Reading a minibinder interface on bacterial ATPase P

The surface our binder covers on bacterial ATPase P combines a helix, several strands and nearby loops. The helix offers tyrosine, leucine and arginine side chains, while the strands present two aspartates, a histidine, an arginine and another tyrosine.

Here is the target: MLKIEIPGCEPLHLSDLVLDYNGTIAASGRLIDGVKERLEVLSQSLDIHVLTADTFGSVRSELSEAVCRLYVIPPGNQAQAKVDYVRRLGCEGVVCVGNGRNDTLMLGEAALGIAVIQSEGAFSRAVLSADVVTTDILDALDLVIHPLRLAATLRA

And here is the starting minibinder, 79 residues long: MKEITIPQGKGKELVIRQYERGNVEALLKLGGKVLAYYSSKTDEVEVLDKENLTEFDLDFFEFMAYKAARFAERYLANQ

Computed backbone of the complex, before any changes:
């Protein structure tokens, strides 16, 4: 459980971090350097979920199940499947990070949505659905690790 | 006793109960029928209606039940 105080706003009571894999925490099929260490820190306060369409073992070889839960998204409407996962957790306790069209719904419904614009770009409506935008996944994770930066951006 | 209900889709609901003594119960329900049950007193999940549960439903229920038990202990220790 992580409580974030935001002046002029209701505090955030976060229990879960939901991450898209490709385009968010991974580039060219490999985990981005610095992500694993940050997830290890965050796992002390949050339950971490990694959402992927990838059925191959590459994600599992890079991320320990002790650090996060891996969810393989079923075929079909991936945007709906992602937001359904967030809803099952209880949206009010969730921070989401994503970049693609299929992240738009969950970024809008999570208590905190963070969009990242990296080498693969980001879907413009996913960016607009998020509460915060960053240009680096490490900065996005650091906002949650060091919430004073997040509070400065979100304060009313 | 405090109670929250979290929708699970397809008519299923997760009910989490927190008692003053700190023990937690979790119920996975469909149309009023209890499909699975957890109590922190036994720390065991009981499956009551296997025909309406997928493997994902049960795994996710178990995760949420243990999570709820963790929160109850933490809150009571600080009061």
């Amino acid at each position: 459980m992580l409580k974030i105080e935001i002046p002029g706003c209701e505090p955030l009571h976060l229990s879960d971090l939901v991450l898209d894999y490709n385009g968010t925490i991974a580039a060219s099929g490999r985990l981005i350097d610095g992500v694993k260490e940050r997830l290890e820190v965050l796992s002390q306060s949050l339950d971490i979920h990694v959402l992927t369409a990838d059925t191959f073992g590459s994600v599992r070889s890079e991320l320990s199940e002790a650090v996060c839960r891996l969810y393989v998204i079923p075929p079909g409407n991936q945007a709906q499947a992602k937001v359904d996962y967030v809803r099952r957790l209880g949206c009010e306790g969730v921070v989401c990070v994503g970049n693609g069209r299929n992240d738009t719904l969950m970024l809008g419904e999570a208590a905190l949505g963070i969009a990242v614009i990296q080498s693969e770009g980001a879907f413009s409506r996913a960016v607009l659905s998020a509460d915060v935008v960053t240009t680096d996944i490490l900065d996005a994770l650091d906002l949650v690790i060091h919430p004073l930066r997040l509070a400065a951006t979100l304060r009313a | 006793m405090k109670e929250i209900t979290i929708p699970q889709g397809k008519g299923k609901e997760l009910v989490i109960r927190q008692y003053e003594r700190g023990n937690v119960e979790a119920l996975l329900k469909l149309g009023g029928k209890v499909l699975a049950y957890y109590s922190s007193k036994t720390d065991e999940v009981e499956v009551l209606d296997k025909e309406n549960l997928t493997e994902f439903d049960l795994d996710f229920f178990e995760f949420m039940a243990y999570k709820a038990a963790r929160f109850a202990e933490r809150y009571l220790a600080n009061q």

All the structures and effects on binding that follow are computed predictions, not laboratory measurements.

From the binder's first strand, Ile6 and Gln8 meet target Arg88. Its first helix lays Phe56, Phe60 and Met64 against the target's helix, Phe63 across the strands, and Phe71 against target Met1 and Ser15. Binder Asp59, Lys67 and Arg70 form salt bridges with target Arg69, Asp16 and Asp47, respectively. We compare each variant with the template, meaning the best design so far.

1. We begin with binder Asp59 to Glu, and predicted affinity falls sharply. The aspartate, on the helix, pairs with target Arg69, whereas the glutamate variant cannot be placed reliably on the target. Since the charge is unchanged, the extra methylene may be a poor geometric fit. We keep Asp59.

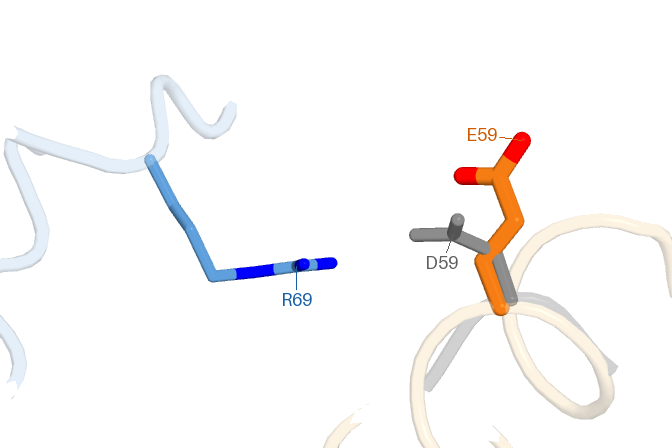
Asp59 to Glu, laid onto the template's pose, with the old side chain gray, the new one orange and target Arg69 blue. In every panel, a dashed line is a polar contact in that particular model; the text follows the consensus of the predictions, so the two can differ.

2. On the binder's first strand, Ile4 to Arg is strongly favored by the calculation. Isoleucine has no lasting partner on the target, while arginine forms a salt bridge with Glu92 in a target loop. The gain could come from that charge pair, from replacing a hydrophobic side chain with a polar one, or from both. This variant becomes the template.

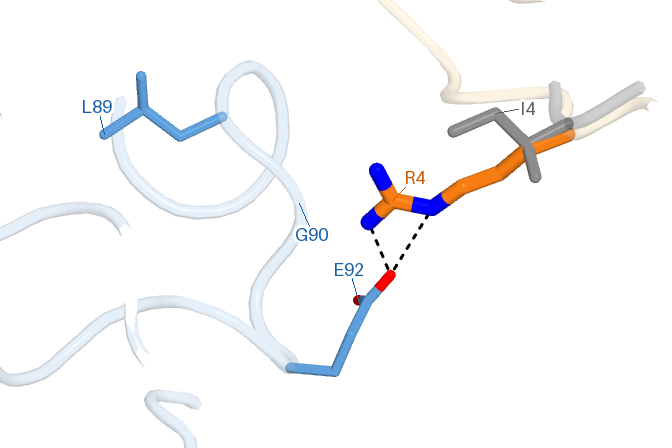
Ile4 to Arg, with target Leu89, Gly90 and Glu92.

3. Further along that strand, Gln8 to Phe is predicted to destabilize the complex severely. Glutamine rests against target Arg88 and makes hydrogen bonds with it that involve the backbones of both residues. With phenylalanine, no trustworthy arrangement emerges, plausibly because a bulky ring cannot replace the amide's hydrogen bonding. Gln8 stays.

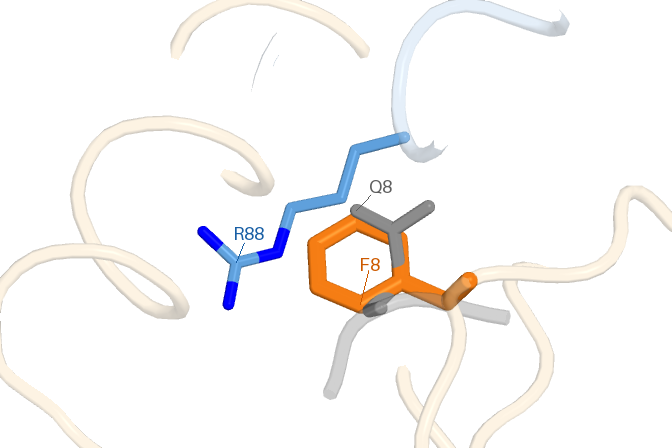
Gln8 to Phe, beside target Arg88.

4. Binder Arg4 to Asn leaves predicted affinity about where it is. The salt bridge to target Glu92 disappears, and asparagine finds no regular contact in its place. So the bridge alone is unlikely to explain the earlier gain, and having a polar residue instead of isoleucine may matter more. The template retains Arg4.

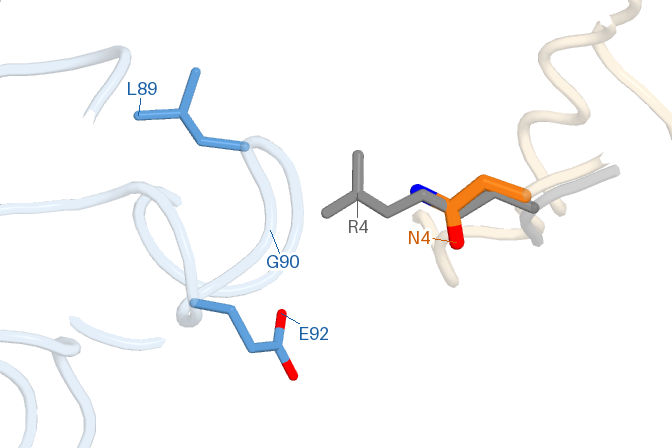
Arg4 to Asn, with target Leu89, Gly90 and Glu92.

5. Now we take two binder substitutions, Ile6 to Leu on the strand and Arg74 to Tyr on the helix, which together are expected to enhance affinity. In the template, Ile6 only grazes the target from Arg87 to Gly90, whereas leucine settles against Gly90. Arg74 brushes target Met1, and tyrosine has no persistent contact. Leucine's different branching may fit better against the glycine, but we cannot divide the credit. Both substitutions enter the template.

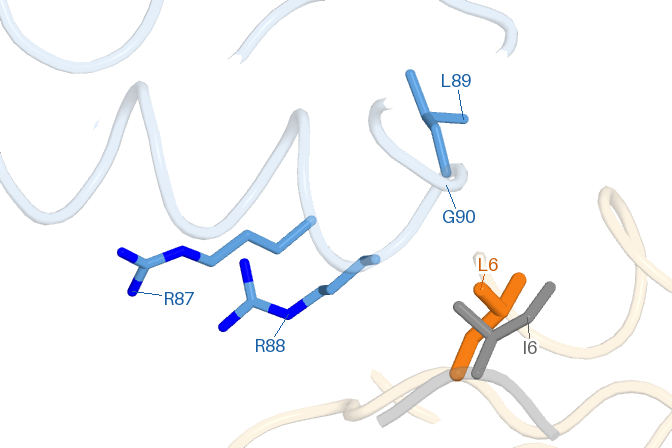
Ile6 to Leu, with target Arg87, Arg88, Leu89 and Gly90.

6. With Lys67 to Glu on the binder's helix, predicted affinity is much lower. Lysine pairs with target Asp16, but the variant adopts a different pose, in which glutamate hydrogen bonds to target Tyr71. A negative charge is probably unwelcome near target Asp16 and Asp47. We keep the lysine.

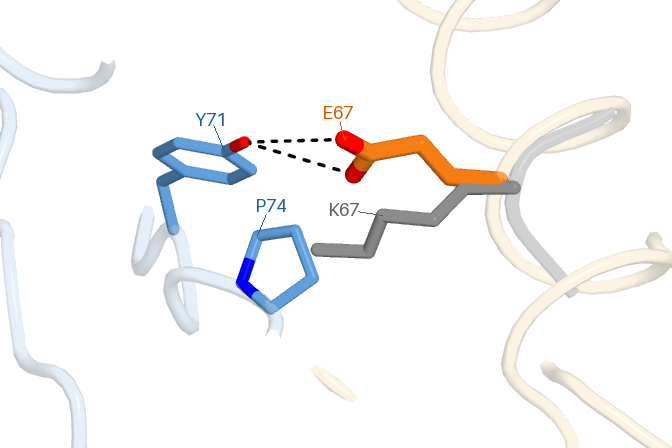
Lys67 to Glu, with the old binder laid onto the new pose and target Tyr71 and Pro74 drawn.

7. Phe71 to Ser and Tyr75 to Ser, both late in the binder's helix, make no clear difference to the calculation. Phe71 lies against target Met1 and Ser15, while serine only skims Met1. At position 75, a glancing contact with Met1 is lost. These two rings appear dispensable here, though the template is unchanged.

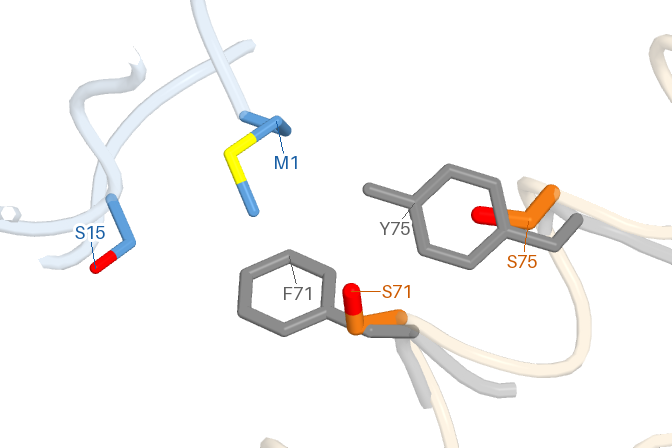
Phe71 to Ser and Tyr75 to Ser, with target Met1 and Ser15.

8. Arg70 to Tyr, also on that helix, is heavily disfavored by the calculation. Arginine forms a salt bridge with target Asp47, and with tyrosine the binder's placement becomes uncertain. A neutral, rigid ring presumably suits this acidic area less well than a flexible positive side chain. Arg70 remains.

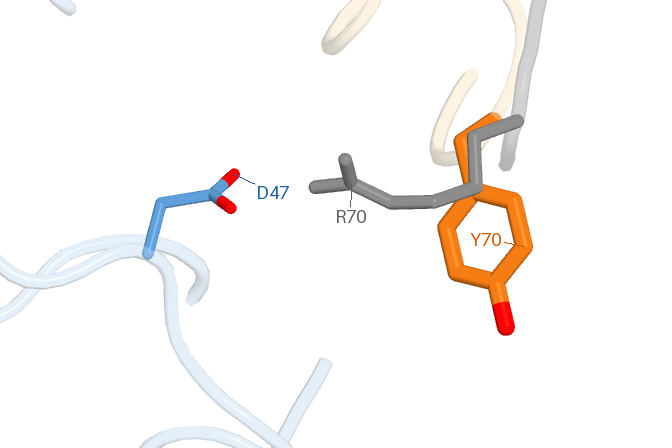
Arg70 to Tyr, laid onto the template's pose, with target Asp47.

9. When we combine binder Phe56 to Pro with Met64 to Leu, predicted affinity falls steeply. Phe56 nestles among target Tyr71, Tyr85 and Arg88, and proline holds none of those contacts. Leucine still touches target Leu89, as methionine does. Elsewhere, binder Gln8 trades a backbone hydrogen bond to Arg88 for another hydrogen bond to that residue, and Lys67 gains a bridge to target Asp47. Losing the ring is the likelier cause, perhaps along with proline's strain on a helix, but neither substitution is tested alone. Neither is kept.

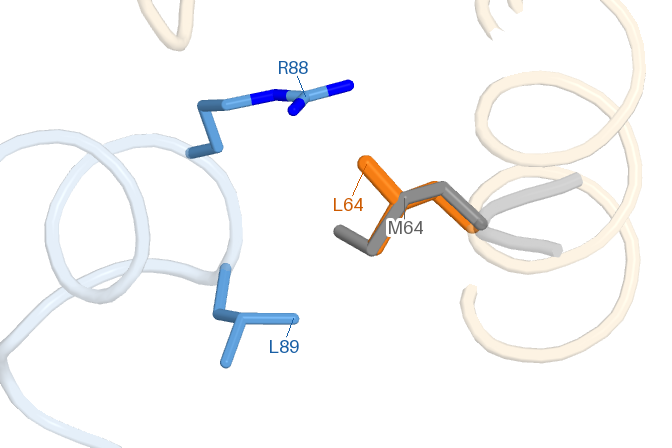
Met64 to Leu, with target Arg88 and Leu89.

10. Binder Arg4 to Asp with Lys67 to Tyr is expected to reduce affinity greatly. The original residues pair with target Glu92 and Asp16, respectively, and the variant has no dependable pose. Aspartate may repel Glu92, tyrosine may fit poorly by Asp16, or both. The template stands.

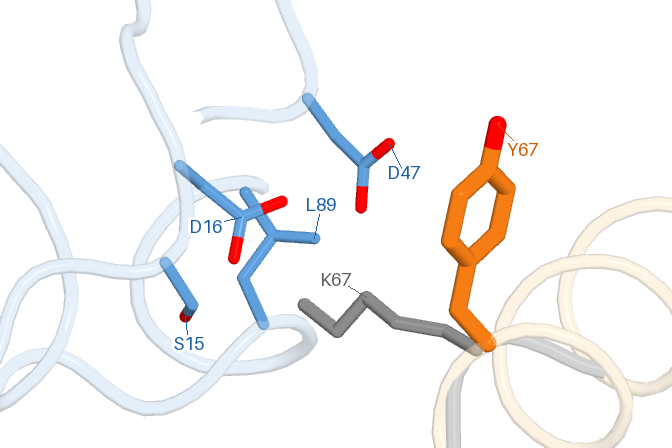
Lys67 to Tyr, laid onto the template's pose, with target Ser15, Asp16, Asp47 and Leu89.

11. For binder Gln8 to Arg plus Met64 to Ala, predicted affinity is far lower. In the template, Gln8 hydrogen bonds to target Arg88 and Met64 covers target Leu89, but the new complex is too uncertain to read. Arginine would bring like charges together, and alanine would offer less hydrophobic surface, so either could contribute. We carry neither forward.

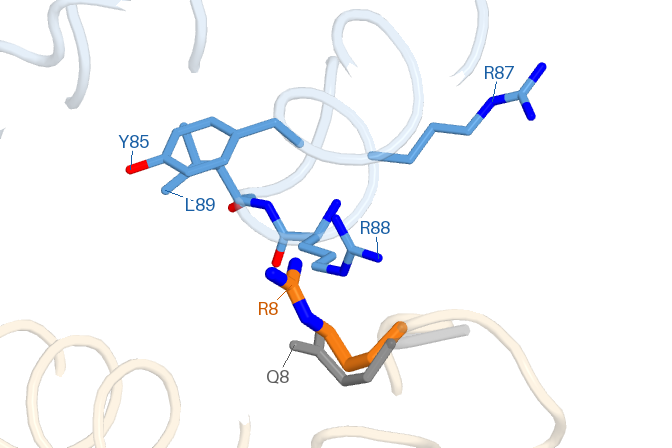
Gln8 to Arg, laid onto the template's pose, with target Tyr85, Arg87, Arg88 and Leu89.

12. In the middle of the binder's helix, Phe63 to Asn is predicted to destabilize the complex by a wide margin. The ring spans target Asp47, His49 and Arg69, while asparagine keeps only Arg69. Target Asp47 also changes its salt bridge partner from binder Arg70 to Lys67. A small polar side chain apparently cannot replace broad packing across these strands, and Phe63 stays.

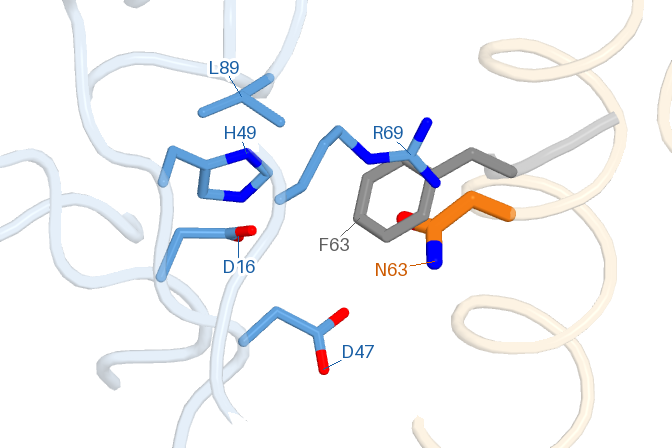
Phe63 to Asn, with target Asp16, Asp47, His49, Arg69 and Leu89.

13. Asp59 to Ile together with Lys67 to Gly is strongly disfavored by the calculation. These binder substitutions remove the charges that pair with target Arg69 and Asp16, and no convincing pose remains. Glycine may also loosen the helix, though we cannot separate these effects. The template is unchanged.

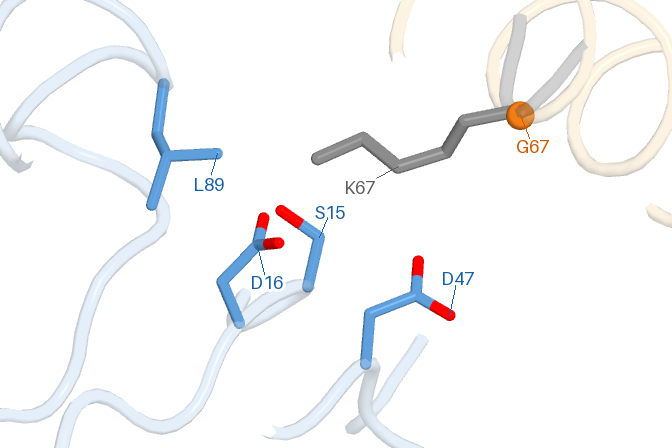
Lys67 to Gly, laid onto the template's pose, with target Ser15, Asp16, Asp47 and Leu89.

14. With binder Gln8 to Asp and Phe71 to His, predicted affinity holds roughly level. Aspartate stays against target Arg88, exchanging glutamine's hydrogen bonds for a salt bridge, while histidine keeps target Met1 but loses Ser15. Binder Lys67 gains hydrogen bonds to Ser15 and a bridge to target Asp47, as Arg70 releases Asp47 and Leu6 leaves target Gly90. Gains and losses may cancel, and we stay with the template.

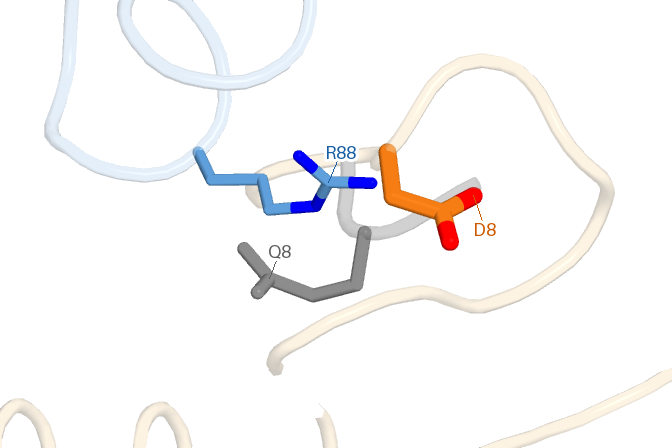
Gln8 to Asp, beside target Arg88.

15. Pair binder Gln8 to Arg with Tyr75 to Arg, and predicted affinity falls a long way. Gln8 engages target Arg88 closely, Tyr75 hardly reaches target Met1, and the variant cannot be positioned with any certainty. Because serine is tolerated at position 75 in variant 7, suspicion falls on an arginine facing Arg88, although that substitution is not isolated. Neither is adopted.

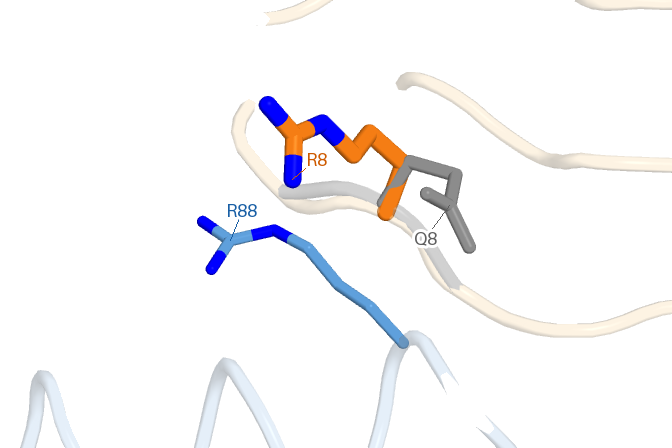
Gln8 to Arg, laid onto the template's pose, with target Arg88.

16. Lys67 to Arg and Phe71 to Tyr, on the binder's helix, are together predicted to stabilize the complex. Lysine bridges to target Asp16, while arginine reaches both Asp16 and Asp47. Tyrosine preserves the ring's contacts with target Met1 and Ser15. Arginine's broad guanidinium group offers a plausible explanation, but tyrosine may contribute too. Both join the template.

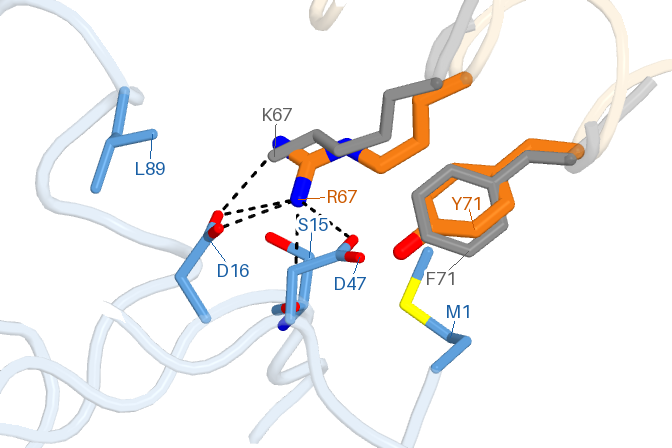
Lys67 to Arg and Phe71 to Tyr, with target Met1, Ser15, Asp16, Asp47 and Leu89.

Variant 16 ranks best in the series. It differs from the start by Arg4, Leu6, Arg67, Tyr71 and Tyr74, its interface is modelled with confidence, and its predicted affinity is far higher than that of the starting design.

Its sequence is: MKERTLPQGKGKELVIRQYERGNVEALLKLGGKVLAYYSSKTDEVEVLDKENLTEFDLDFFEFMAYRAARYAEYYLANQ

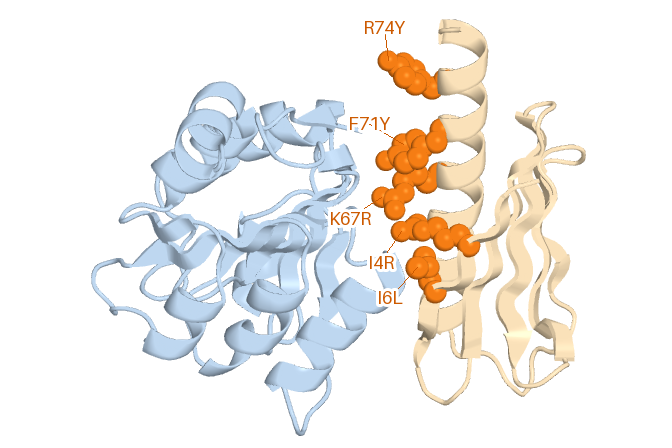
The whole final complex, with the target pale blue, the binder pale orange and the side chains that differ from the start as orange spheres.

So what does this target want from a binder? The predictions favor a helix with a broad hydrophobic face: Phe63 across target Asp47, His49 and Arg69, and probably Phe56 among target Tyr71, Tyr85 and Arg88. Binder Phe60 and Met64 complete that face at target Leu89, though neither is tested alone. Toward target Asp16 and Asp47, the predictions favor positive side chains at binder positions 67 and 70, and near target Arg69 they favor aspartate at 59. The Asp59 and Arg70 bridges are absent from the final model's steady contacts, so those contacts may not fully explain the preferences.

On the binder's strand, the predictions favor a polar residue such as arginine or asparagine at 4, possibly leucine at 6, and glutamine at 8 facing target Arg88, with aspartate tolerated there in one pairing. Helix positions 71 and 75 appear more forgiving. The choices to avoid, by these predictions, are a bulky or probably a positive residue at 8, glutamate at 59, a small polar residue at 63, loss of positive charge at 67 or 70, and most likely proline at 56.